# Designing a minibinder for MucA

The target is protein MucA from Cyanophyceae.

Target sequence: MHASDAGCVTHLSSGDPGSPPEATGPAVIDLQRLLVPDPRGCLLLRVAGESMRDAGIHHGDLLIVDRRLEPRPGLVVVALLEEGFTVKRLAGRGARLWLEAAHPAYPALPLPPDRAVRIWGVATHVVHPC

Starting binder: MRRPAYIEQDPFDEARGSRYRLTIRAPEELIRRAAAVADRLRAAGGDPGSIEIEPLPGGLARVTIEVRDRDLYRLIFRAVVEVIEDFYDE

Predicted starting complex, target first:
């Protein structure tokens, strides 16, 4: 029994000799459409460093970031700091928010009200090369 | 249809020393706008760095911005992010 109708992969092109010509349309997986449904709101970010290692995000990974999604505690977010983008987990209790690394060597980063820290977007996917 | 921007920030490299690098691959119009604002800021800061644009297939381009001054890099980074936001919000 084959129940692979999850929408991730509907058909893969075959490289075998003698295969019928590939039909146009959904027989080819378009990774951009799959991972980046609205490119107006998305950014592709190359990850630097290991502060999110325990969340499965490693140096050199490609991160899909969607800036139209509402950031909420528990999500992995990209924050815009003075020195650039940084990837962290958003945490909160009541009205207090802070950023957490997913690595024991990195302490939490408080979001003080007098410092301009902007949650730029929500990370939705990571592409990790093997 | 529009393609999303790809960004790679200053991957520290001891061989490069204290140089800050921002690389963007995006539609050519975005790249021209980002390069223009970055070059104005670099020149105003008197930084001897570089801004190089490489055309790519499919109406894309890549800009590589390198500067020596950290505070100038921060200004350029913020300005380039605003260009990206403006480009995709219009």
């Amino acid at each position: 029994m084959h129940a692979s109708d999850a929408g991730c992969v509907t058909h893969l092109s075959s490289g075998d000799p003698g295969s019928p010509p590939e039909a146009t349309g959904p027989a080819v997986i378009d990774l951009q459409r799959l991972l980046v449904p609205d490119p107006r709101g998305c950014l592709l970010l190359r990850v630097a460093g290991e502060s999110m290692r325990d969340a499965g995000i490693h140096h050199g990974d490609l991160l899909i970031v969607d800036r139209r999604l509402e950031p909420r505690p528990g999500l992995v977010v990209v924050a815009l700091l003075e020195e650039g983008f940084t990837v962290k987990r958003l945490a909160g209790r009541g009205a207090r928010l802070w950023l957490e690394a997913a690595h024991p060597a990195y302490p939490a980063l408080p979001l003080p009200p007098d410092r301009a820290v902007r949650i730029w977007g929500v990370a939705t996917h990571v592409v990790h090369p093997c | 249809m529009r393609r999303p921007a790809y960004i790679e920030q200053d991957p520290f490299d001891e061989a490069r020393g204290s140089r800050y690098r921002l690389t963007i691959r995006a539609p050519e119009e975005l790249i021209r706008r980002a390069a223009a604002v970055a070059d104005r800021l670099r020149a105003a800061g008197g930084d001897p760095g570089s801004i190089e644009i490489e055309p790519l297939p499919g109406g894309l381009a890549r800009v590589t911005i390198e500067v020596r001054d950290r505070d100038l890099y921060r200004l350029i980074f913020r300005a380039v992010v605003e260009v990206i936001e403006d480009f995709y919000d219009e």

Every structure and binding outcome here is a model's prediction, not a measurement.

## Step 1: Tyr6→His + Glu8→Arg + Tyr73→His + Val81→Ala

How do these binder mutations affect binding?

Prediction: Greatly reduced binding, with no reliable pose. In the starting design, our first reference, Tyr6 lies against target Leu44, Arg46 and Leu62, and Val81 against target Leu80 and Phe85. Smaller replacements may leave gaps, while Arg8 could repel target Arg46.

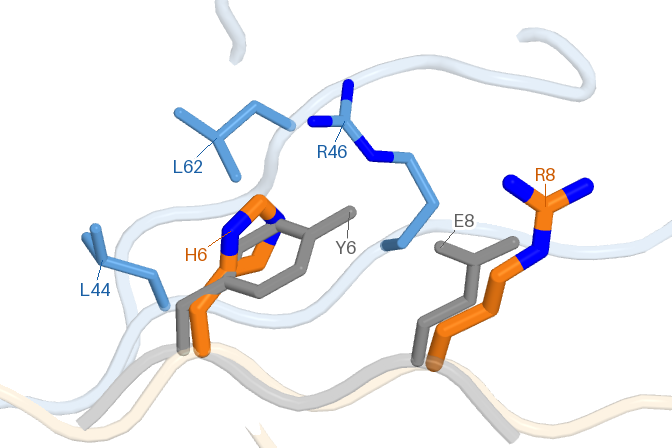
Tyr6→His and Glu8→Arg near target Leu44, Arg46 and Leu62, with old side chains gray, new ones orange and target residues blue. Each close-up shows one of several predicted models, with close polar atoms joined by dashes; only those that persist from model to model count as bonds in the text.

## Step 2: Glu8→Gln

Would ordering this variant give me a better binder?

Prediction: Yes, a better binder, which becomes the reference. This first-strand position loses its charge but still rests against target Arg46. The contacts do not explain the gain.

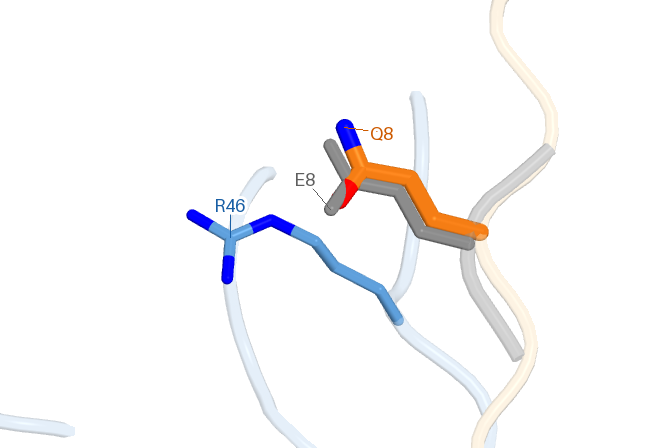
Glu8→Gln beside target Arg46.

## Step 3: Ala5→Arg + Ile7→Tyr + Arg74→Met + Arg78→Tyr

Would these mutations compromise the binder's hold?

Prediction: Yes, severely, and no convincing pose emerges. In the reference, Ala5 and Ile7 form backbone hydrogen bonds with the target strand carrying Leu44 and Arg46. Bulkier side chains might crowd this pairing, and Met74 cannot keep the salt bridge to target Glu82.

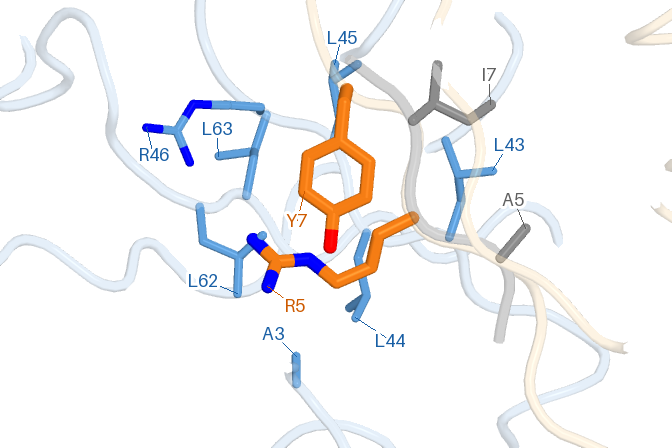
Ile7→Tyr and Ala5→Arg overlaid on the reference pose, near target Leu43, Leu44, Leu45 and Arg46.

## Step 4: Tyr88→Asp

What is the net effect on binding?

Prediction: A large net loss. Tyr88, on the second helix, only grazes target Pro39, Arg40, Arg67 and Arg68. Asp88 forms a salt bridge with that Arg67, but the binder's Asp89 loses its own, and its Pro4 and Gln9 lose packing. The new acid seems to replace a bridge rather than add one.

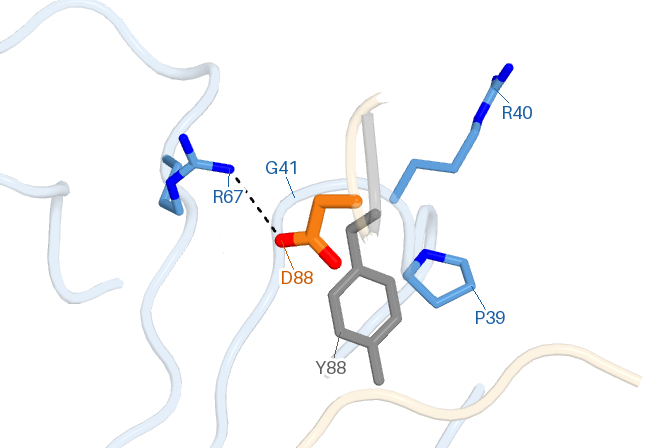
Tyr88→Asp near target Pro39, Arg40 and Arg67.

## Step 5: Ala5→Pro + Ile7→Leu + Arg74→Glu + Tyr88→Glu

Would this combination disrupt binding?

Prediction: Yes, badly, leaving the pose uncertain. Glu74 puts an acid where arginine paired with target Glu82, inviting repulsion, and position 88 again trades its ring for an acid. The effects of Pro5 and Leu7 cannot be separated out here.

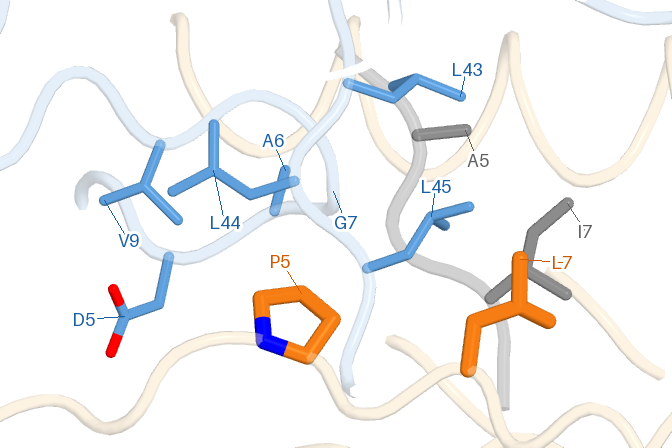
Ile7→Leu and Ala5→Pro near target Leu43, Leu44 and Leu45.

## Step 6: Met1→Asp + Ala5→Pro + Ile7→Leu + Arg78→Gln

What do these mutations mean for binding?

Prediction: Enhanced binding, so all four enter the reference. Pro5 adds packing against target Leu43, while Leu7 keeps target Leu45 and exchanges Leu43 and Phe85 for Trp120. Both preserve their backbone hydrogen bonds, and positions 1 and 78 make no steady contact.

A better hydrophobic fit is plausible, though no mutation is isolated. Since Pro5 and Leu7 are tolerated here, suspicion for step 5 falls on its two glutamates.

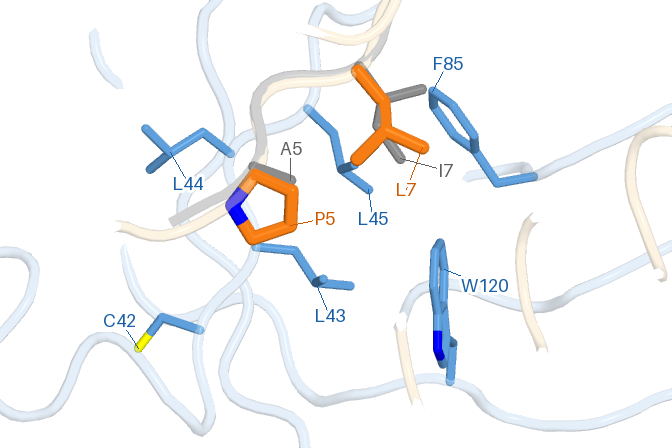
Ile7→Leu and Ala5→Pro among target Leu43, Leu45, Phe85 and Trp120.

## Step 7: Tyr6→Glu + Gln9→Tyr + Arg74→Lys + Asp89→Trp

Is this variant worth ordering over the reference?

Prediction: No, it is a far worse binder, without a dependable pose. Glu6 brings charge to target Leu44 and Leu62, where a ring used to sit. Gln9's hydrogen bond to the backbone of target Phe85 is at risk, and Trp89 cannot form a salt bridge with target Arg67.

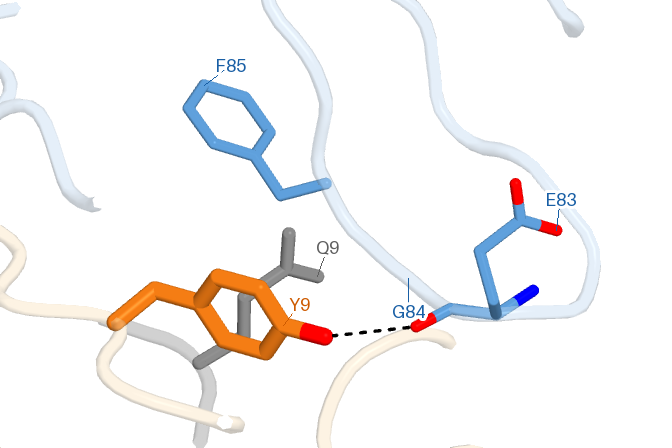
Gln9→Tyr near target Glu83, Gly84 and Phe85.

## Step 8: Ile84→Leu

Is this mutation likely to loosen the hold?

Prediction: Yes, considerably. Ile84, on the second helix, presses against target Trp120. Leu84 makes no steady contact, and the binder's Leu7 also loses that tryptophan, although its Glu85 gains contacts. The two side chains are isomers, so branching shape appears to matter here.

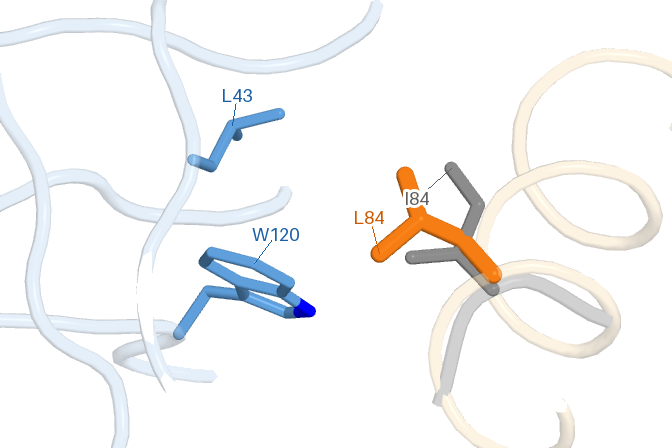
Ile84→Leu near target Leu43 and Trp120.

## Step 9: Arg2→Leu + Pro4→Leu + Tyr6→Trp + Arg70→Lys

Where does binding end up on balance?

Prediction: At a large net loss, with a shifted pose. Leu2 and Leu4 find new contacts, but Trp6 loses both packing and a hydrogen bond with target Arg46, and Lys70 drops the salt bridge to target Glu83. The added hydrophobic bulk may pull the binder out of position.

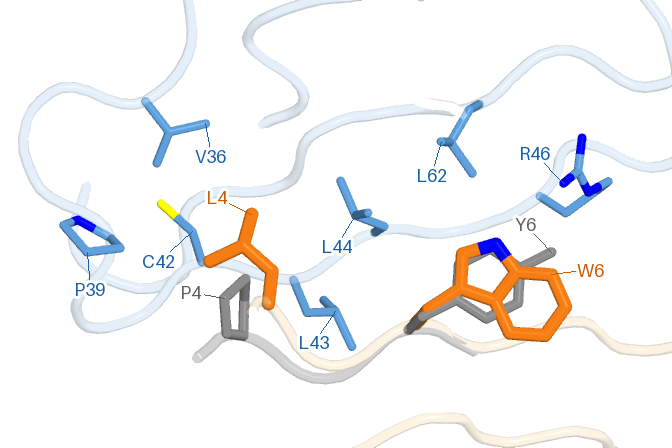
Pro4→Leu and Tyr6→Trp near target Val36, Pro39, Leu44 and Arg46.

## Step 10: Pro5→Glu + Gln9→Tyr + Arg70→Asn + Phe77→Tyr

Would these changes disturb binding?

Prediction: Yes, severely, and no pose is trustworthy. Phe77 sits against target Leu80, Gly84 and Phe85, a largely nonpolar patch that may not welcome a hydroxyl. The side chains touching target Leu43, Phe85 and Glu83 from positions 5, 9 and 70 change too, so blame is unclear.

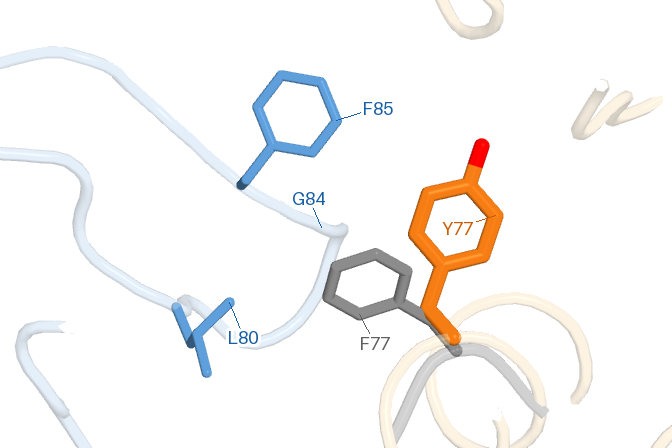
Phe77→Tyr overlaid on the reference pose, near target Leu80, Gly84 and Phe85.

## Step 11: Arg3→Tyr + Tyr6→Phe + Tyr88→Phe + Asp89→Ser

What is the consequence for binding?

Prediction: Reduced binding. Both phenylalanines preserve the tyrosines' packing, and Tyr3 merely brushes target Gln32. However, Phe6 lacks the hydroxyl to hydrogen-bond with target Arg46, and Ser89 gives up the bridge to target Arg67. Those polar losses could explain the decline.

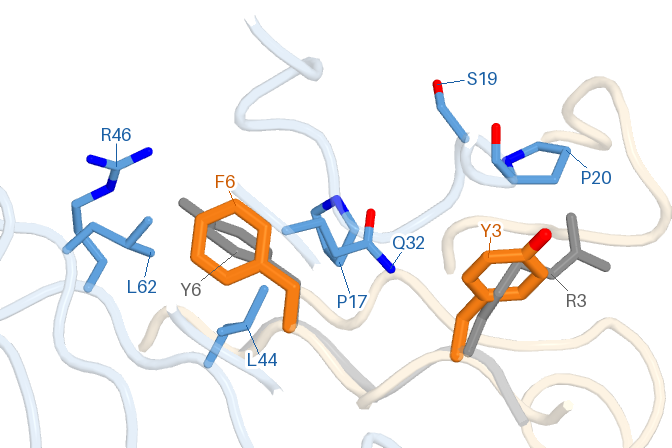
Tyr6→Phe and Arg3→Tyr near target Gln32, Leu44, Arg46 and Leu62.

## Step 12: Asp1→Ser + Pro11→Lys + Ser18→Thr + Pro27→Glu

Would ordering this one get me a better binder?

Prediction: Yes, a better binder, and the new reference. None of these positions steadily touches the target before or after, and the binder's Arg74 even loses its salt bridge to target Glu82. Replacing two strand prolines might help the binder's own sheet, but the contacts offer no explanation.

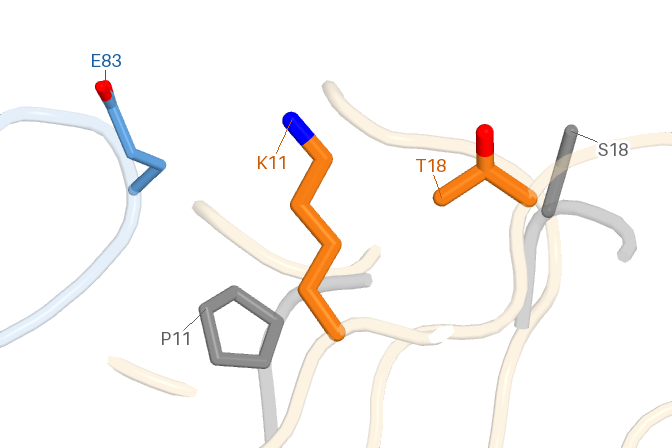
Pro11→Lys and Ser18→Thr, shown with target Glu83.

## Step 13: Arg2→Gln + Pro4→Gln + Leu7→Met + Asp89→Arg

Would this set weaken the hold on the target?

Prediction: Yes, greatly, and the pose moves. Gln4 gains a hydrogen bond to target Gln32 but leaves Leu44, while Met7 trades target Trp120 for Phe85. Arg89 loses the bridge to target Arg67, as expected when an acid becomes a base.

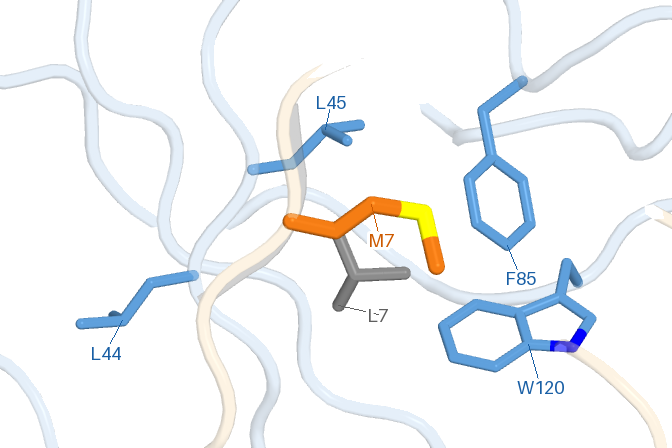
Leu7→Met near target Leu45, Phe85 and Trp120.

## Step 14: Arg2→Glu + Pro5→Ala + Glu85→Leu + Glu90→Asp

What is the net result for binding?

Prediction: A heavy net loss. Glu2 removes a positive charge near target Arg40, but Ala5 no longer reaches target Leu43, and Asp90 loses a backbone hydrogen bond to that arginine. Leu85 forfeits both a salt bridge with target Arg118 and a hydrogen bond to target Trp120, plausibly a major cost.

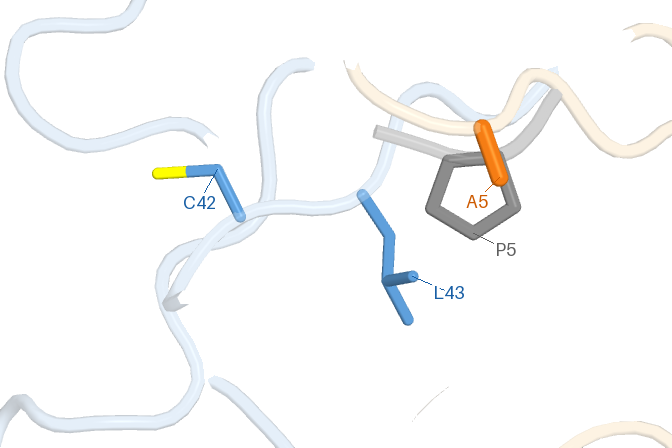
Pro5→Ala beside target Cys42 and Leu43.

## Step 15: Pro4→Met + Gln8→Tyr + Arg74→Leu + Glu90→Trp

Would binding be disrupted by these mutations?

Prediction: Yes, strongly. Met4, Leu74 and Trp90 each touch more of the target, and Tyr8 stays against target Arg46. Yet the binder's Val81 loses target Leu80, Ile84 loses target Trp120, and Arg70 loses its salt bridge. Extra contact at the edges seems to unseat the helix.

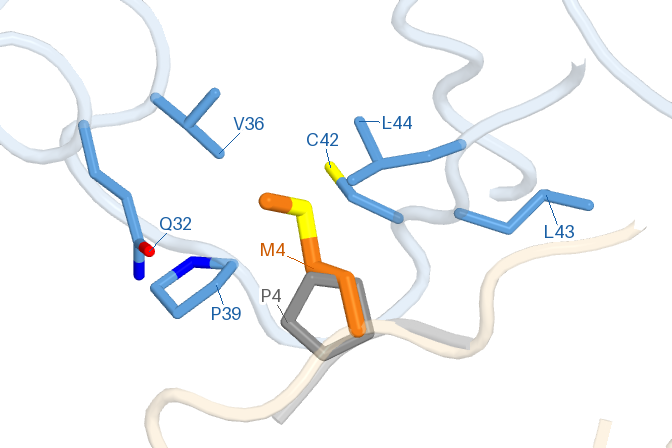
Pro4→Met near target Gln32, Val36, Pro39, Cys42 and Leu44.

## Step 16: Pro4→Asp + Tyr6→Phe + Gln8→Asn + Gln9→Ser

How does binding respond to this variant?

Prediction: It is sharply reduced, with no credible pose. Asp4 puts charge where proline met target Pro39, Cys42 and Leu44, and Phe6 again lacks its hydroxyl. The shorter Asn8 and Ser9 may fall short of target Arg46 and Phe85.

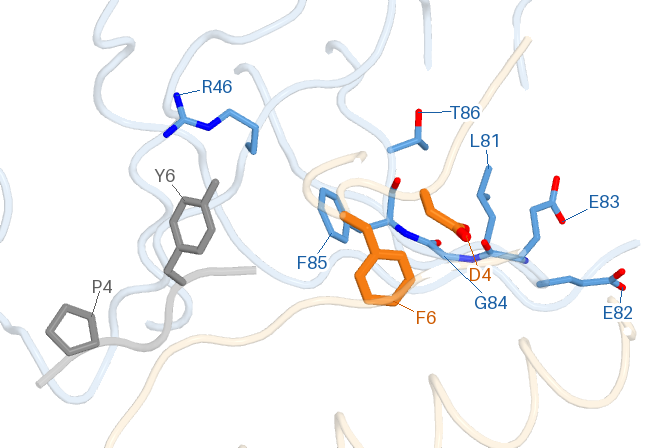
Pro4→Asp and Tyr6→Phe overlaid on the reference pose, shown with target Arg46, Glu83 and Phe85.

## Step 17: Gln9→Phe + Arg70→Gln + Tyr73→Phe + Glu85→Met

Would this order improve on the binder I have?

Prediction: No, it is much worse, and its placement is unresolved. Phe9 has no side-chain group to hydrogen-bond with the backbone of target Phe85. Neutral Gln70 and Met85 cannot form salt bridges with target Glu83 and Arg118, so several anchors probably go together.

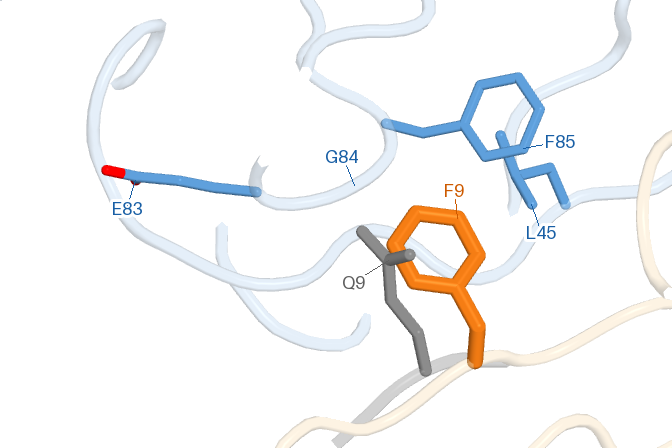
Gln9→Phe near target Leu45, Gly84 and Phe85.

## Step 18: Pro5→Lys + Leu7→Lys + Gln9→Lys + Glu85→Val

Are these mutations likely to compromise the hold?

Prediction: Yes, drastically, with no reliable pose. Three lysines replace side chains that lay against target Leu43, Leu45, Trp120 and Phe85, where burying charge is probably costly. Val85 also removes the acid that paired with target Arg118.

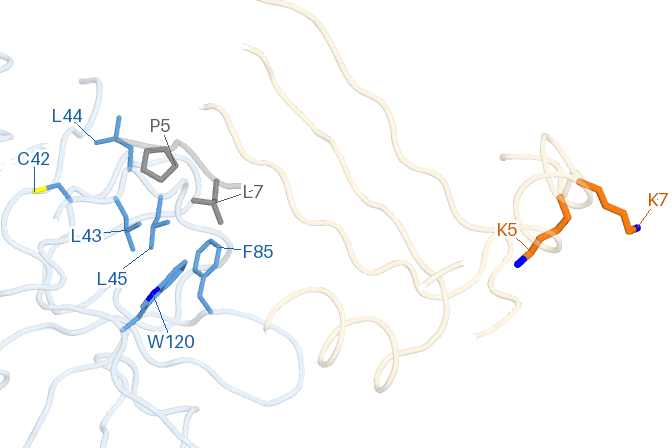
Leu7→Lys and Pro5→Lys overlaid on the reference pose, near target Leu43, Leu45 and Trp120.

## What MucA wants from a binder

The best design comes from step 12 and also carries the mutations of steps 2 and 6. It is predicted to bind far better than the start, with a confidently modelled interface.

Final binder: SRRPPYLQQDKFDEARGTRYRLTIRAEEELIRRAAAVADRLRAAGGDPGSIEIEPLPGGLARVTIEVRDRDLYRLIFQAVVEVIEDFYDE

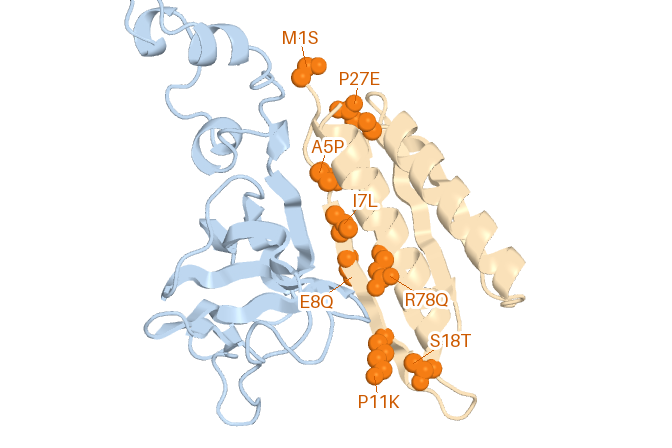
The final complex, with the target pale blue, the binder pale orange and side chains that differ from the start as orange spheres.

The predictions favor a binder strand paired, backbone to backbone, with target Leu44 and Arg46. Nonpolar Pro4, Pro5 and Leu7 cover the surrounding hydrophobic surface. Tyr6 supplies both a ring and a hydrogen bond to target Arg46, Gln8 is preferred to glutamate, and Gln9 bonds to the backbone of target Phe85.

On the binder's second helix, they favor hydrophobic Phe77, Val81 and Ile84 across target Leu80, Phe85 and Trp120, with a ring at position 88. Around that core, the binder's Arg70, Glu85 and Asp89 complement target Glu83, Arg118 and Arg67.

The predictions argue against leucine at 84 and aspartate at 88, each tested alone. More tentatively, because these changes came in groups, they discourage charge on the hydrophobic face, replacing Tyr6 or Gln9, removing the acids at 85 and 89, and adding bulk at the edges.